Interviewer: A helical phenylalanine stands out in a largely hydrophobic site on our target, a polyketide cyclase/dehydrase/lipid transport protein from Nocardiaceae.

The target sequence is: MVHIHHRGAADVPLGFAFAYASDLRNAPEWLFGITRIDVLGDIPVGVGAVYDGTMKLGPITLHSTVRIVEWEQNSYACAESIAGFETRSTWRLRAVEDGTTEVVVDIDYELPGGFAGKALGHALEPFVQIAAQRSEAALRAVLERRYADAA

The starting minibinder is: SRFRRRAFRPAERLLRAVREALSDYAPEARQRTLDRIRSLFAAYVDELFGDIPEGELTQDDYQDALAALGGIVMDVLRQLAAAQ

How do they meet?

Designer: All structures and binding outcomes here are computed, not measured. That phenylalanine, target Phe127, touches binder helices 1 and 3, while binder helix 2 lies along target residues 56 to 60. The starting sequence is our first working design.

Interviewer: How should the Leu14Phe variant rank against it?

Designer: Far below it in predicted binding. Either side chain on helix 1 touches target Ala123, Leu124 and Phe127, but contacts elsewhere disappear, including binder Pro10 against target Phe127. The ring may be too bulky for the helix to settle.

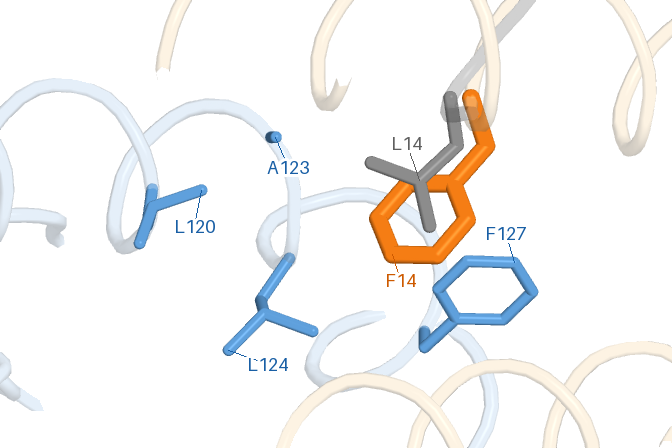
Leu14Phe, with the old side chain gray, the new one orange, and target Leu120, Ala123, Leu124 and Phe127 blue. In every panel, a dashed line is a polar contact in that particular model; the description keeps to bonds found in a majority of the models.

Interviewer: Does binding survive Ala11Met intact?

Designer: No, it is predicted to weaken sharply. The helix 1 alanine only grazes target Phe127, and with methionine the binder cannot be placed reliably. Crowding is possible, but no dependable contacts show it.

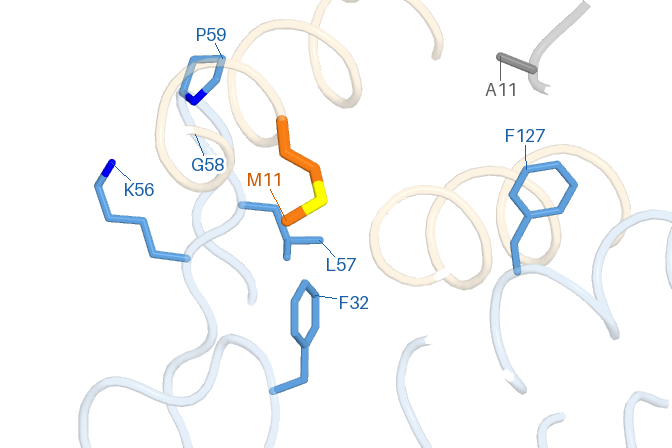
Ala11Met overlaid on the earlier pose, with target Phe32, Lys56 to Pro59, and Phe127.

Interviewer: I need a binder at least as good as the working design. Does Val73Tyr clear that bar?

Designer: No, it is predicted to fall far short. Valine on helix 3 rests against target Leu124, whereas the tyrosine variant has no trustworthy placement. A large, polar-tipped ring probably fits this hydrophobic spot poorly.

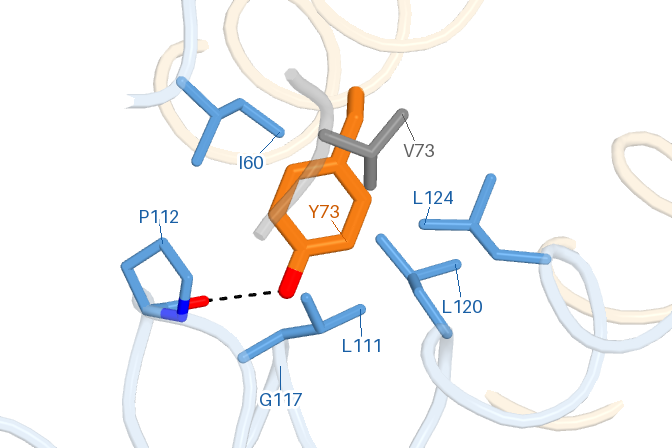
Val73Tyr with target Ile60, Leu111, Pro112, Leu120 and Leu124.

Interviewer: What does Glu47Asp do to the interaction?

Designer: It loosens the modelled interaction. Glutamate on helix 2 forms a salt bridge with target Lys56; aspartate finds no lasting partner, and the binder sits differently. The charge is unchanged, so lost reach is the likely cause.

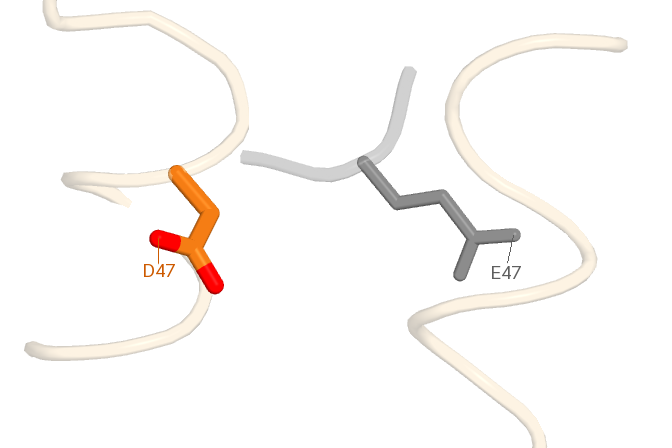
Glu47Asp, with the earlier binder overlaid on the variant's pose.

Interviewer: Is Ala21Met likely to reinforce the interaction?

Designer: No, it is expected to undermine it. Methionine on helix 1 keeps alanine's contacts with target Phe115 and Leu120 but drops Lys118. Binder Leu22 also leaves target Phe115, and binder Leu40 leaves target Pro59, suggesting that the extra bulk disturbs packing.

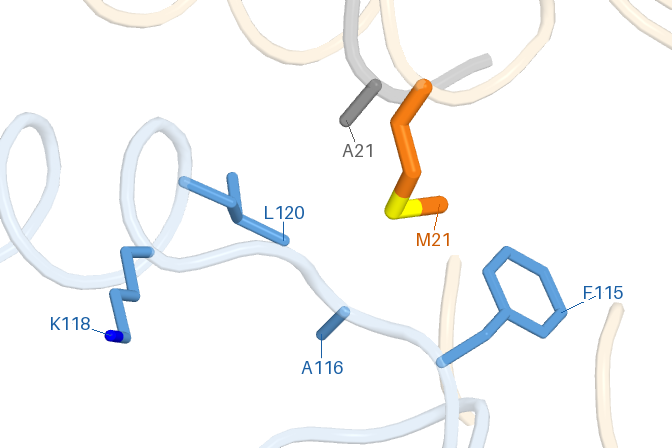
Ala21Met with target Phe115, Ala116, Lys118 and Leu120.

Interviewer: Would Asp75Tyr be a step backward?

Designer: No, a predicted step forward, and it becomes the working design. Both residues on helix 3 touch target Ile60 and Leu62, hydrophobic side chains that probably suit a ring better than a carboxylate. Binder Ala43 and Glu47 gain contacts with target Pro59 and Gly58 respectively, and binder Arg78 hydrogen-bonds to the backbone of target Gly84, though binder Ala21 loses target Lys118.

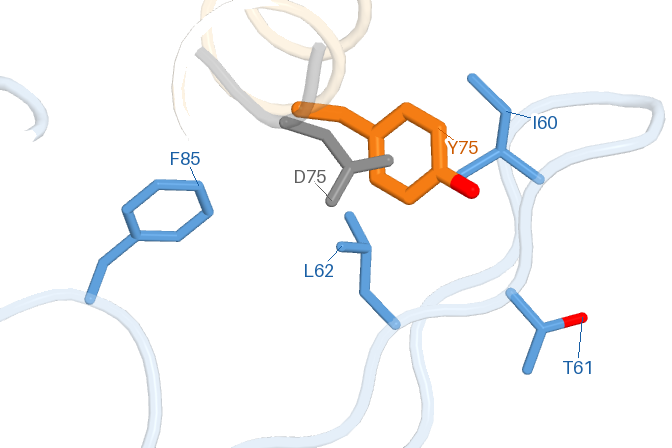
Asp75Tyr with target Ile60, Thr61, Leu62 and Phe85.

Interviewer: Where does Ala68Val rank against the working design?

Designer: About level in predicted binding, so alanine stays. Valine on helix 3 keeps target Phe32 and adds Leu57. However, binder Tyr44 loses that same leucine and binder Glu47 loses target Gly58, so the changes may cancel.

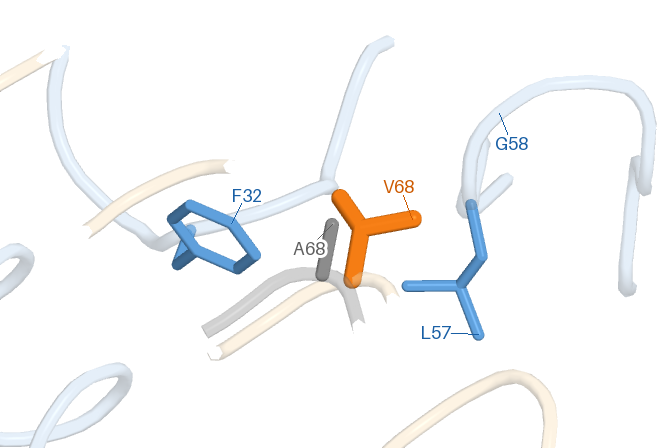
Ala68Val with target Phe32, Leu57 and Gly58.

Interviewer: Does binding come through Ala67Glu intact?

Designer: No, predicted binding weakens greatly. Alanine on helix 3 nestles against target Phe32, Ile130 and Ala131. Glutamate loses the last of these, and the salt bridge from binder Asp60 to target Arg134 also goes. This hydrophobic recess seems ill-suited to a larger, charged group.

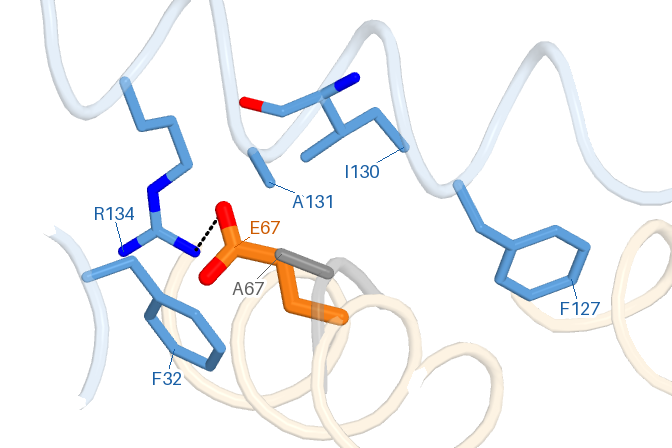
Ala67Glu with target Phe32, Phe127, Ile130, Ala131 and Arg134.

Interviewer: Is the Leu40Ile variant at least as good as the working design?

Designer: Yes, a predicted match, though it isn't carried forward. Isoleucine on helix 2 retains target Ile60 and adds Pro59, while binder Glu47 and Ile72 lose contacts along that stretch. The packing appears merely redistributed.

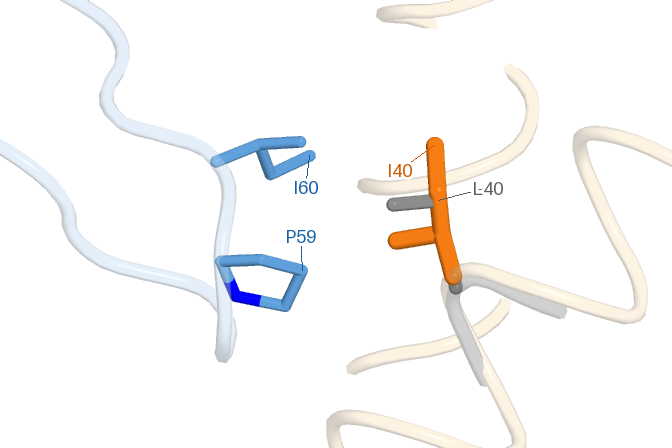
Leu40Ile with target Pro59 and Ile60.

Interviewer: Say what Glu47Arg does to the interaction.

Designer: Nothing notable; the computed interaction holds, and glutamate stays. Both touch target Gly58. Arginine adds a hydrogen bond to its backbone, while binder Arg78 loses its bond to target Gly84. Taken with aspartate, this suggests that length matters more than charge here.

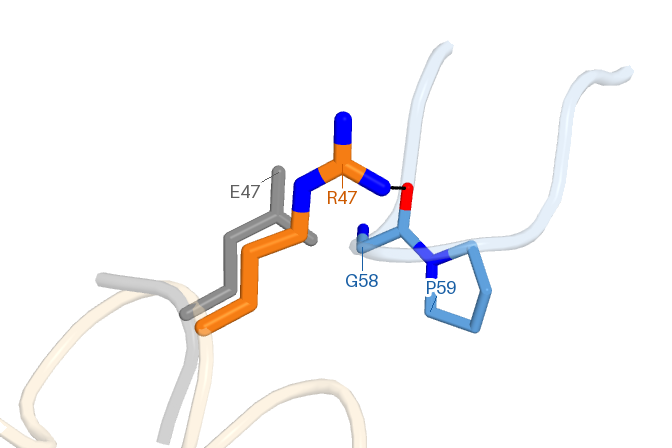
Glu47Arg with target Gly58 and Pro59.

Interviewer: Should we expect Leu66Phe to strengthen the interaction?

Designer: No, it is predicted to undermine it badly. Leucine on helix 3 lies against target Phe127 and Ile130. Phenylalanine meets target Leu57, Gly58 and Phe127, with the binder in a different orientation. The original arrangement probably cannot accommodate the ring.

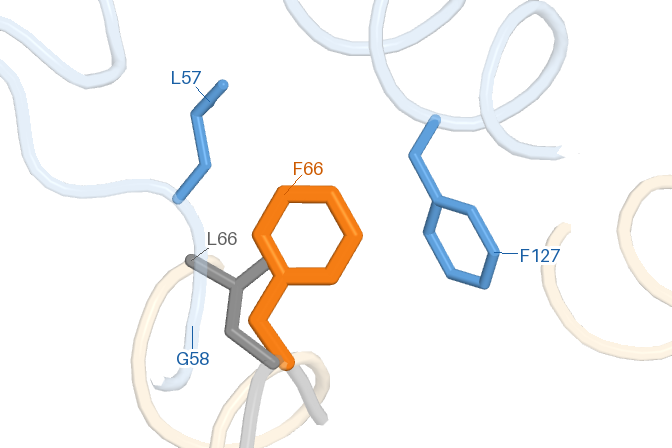
Leu66Phe, with the earlier binder overlaid on the variant's pose, beside target Leu57, Gly58 and Phe127.

Interviewer: Would Asp60Phe set the binder back?

Designer: No, the prediction is more like standing still, so aspartate remains. Phenylalanine on helix 3 gives up the salt bridge to target Arg134 but still leans against it. Rings can pack well on arginine, which may compensate.

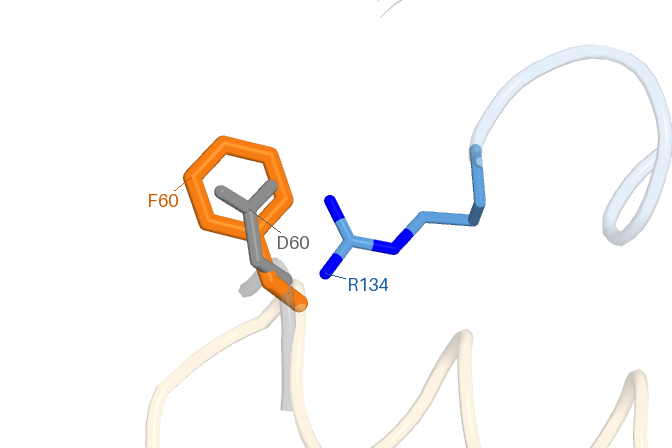
Asp60Phe with target Arg134.

Interviewer: How does Asp64Tyr compare with the working design?

Designer: Roughly level in modelled binding, and it isn't kept. This helix 3 position trades its salt bridge with target Arg134 for packing against that arginine and target Phe32. Either bridge therefore seems individually replaceable.

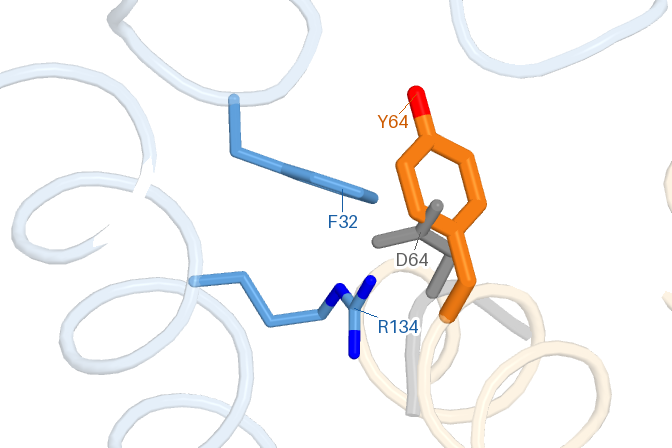
Asp64Tyr with target Phe32 and Arg134.

Interviewer: Does binding survive Ala68Gln?

Designer: Yes, it is predicted to stay about the same, so alanine remains. Glutamine keeps target Phe32, adds Leu57 and hydrogen-bonds to the target backbone at Lys56 and Gly58. Yet binder Tyr44, Glu47 and Ile72 lose contacts nearby. As with valine, gains seem to come at other residues' expense.

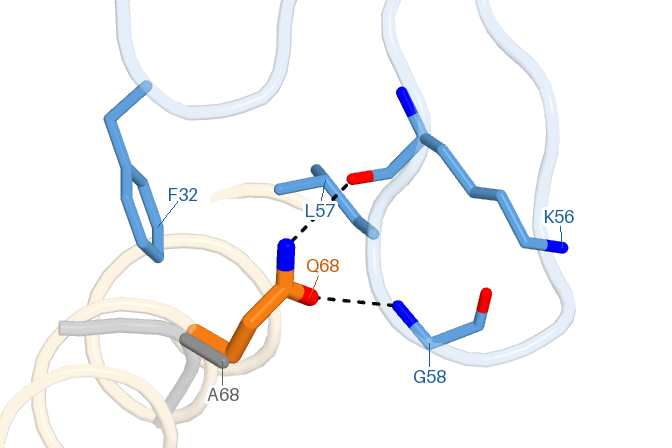
Ala68Gln with target Phe32, Lys56, Leu57 and Gly58.

Interviewer: Does Gly70Phe meet the standard of the working design?

Designer: No, its predicted binding falls short. Glycine on helix 3 only brushes target Leu124 and Phe127; phenylalanine presses against both and reaches target Leu57. Other contacts form too, but binder Leu40, Ala43 and Tyr44 lose existing ones. Filling this space may displace helix 2.

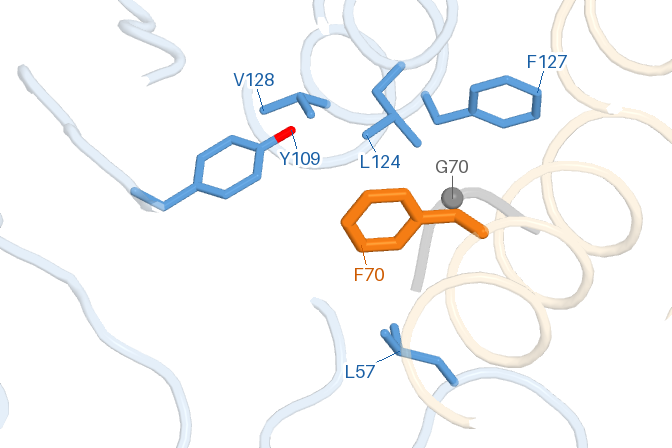
Gly70Phe with target Leu57, Tyr109, Leu124, Phe127 and Val128.

Interviewer: What does Leu14Val do to the interaction?

Designer: It tightens the predicted interaction and joins the working design. Valine keeps target Phe127 but releases Ala123 and Leu124. Binder Leu77 gains target Pro112, while binder Met74 and Ala81 lose contacts. That alone doesn't explain the gain, although the phenylalanine result also suggests that less bulk here lets helix 1 settle better.

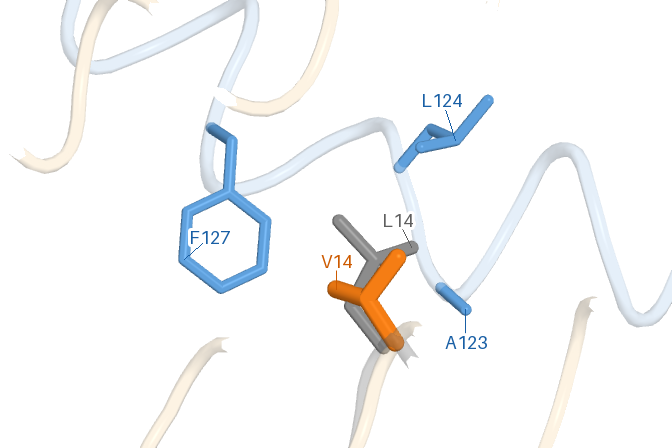
Leu14Val with target Ala123, Leu124 and Phe127.

Interviewer: Which design is best overall?

Designer: Leu14Val/Asp75Tyr, which is predicted to bind far better than the start and has a confidently modelled interface.

Its sequence is: SRFRRRAFRPAERVLRAVREALSDYAPEARQRTLDRIRSLFAAYVDELFGDIPEGELTQDDYQDALAALGGIVMYVLRQLAAAQ

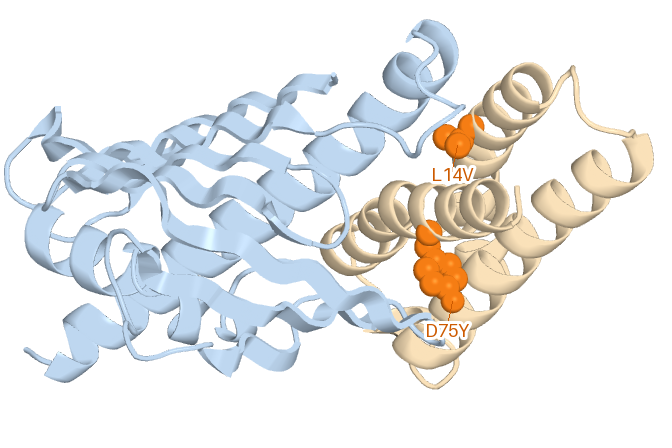
The final complex, with the target pale blue, the binder pale orange and the Leu14Val/Asp75Tyr side chains as orange spheres.

Interviewer: What does this target want from a binder?

Designer: The predictions favor a closely fitted hydrophobic face, carried mainly by helix 3. Binder Leu66 and Leu69, with Pro10 and a compact Val14 from helix 1, surround target Phe127. Binder Ala67 tucks against target Phe32, Val73 meets target Leu124, and Tyr75 covers target Ile60 and Leu62 in place of a charged residue. Binder Met74, Leu77 and Arg78 engage the target loops bearing Phe85, Pro112 and Phe115.

Binder positions 40, 60, 64 and 68 tolerate the substitutions tried without benefiting, and position 47 accepts a long side chain of either charge. The predictions disfavor shortening it, placing glutamate at 67, or adding bulk at 11, 14, 21, 66, 70 or 73. They favor side chains that fit while leaving the rest of the packing largely in place.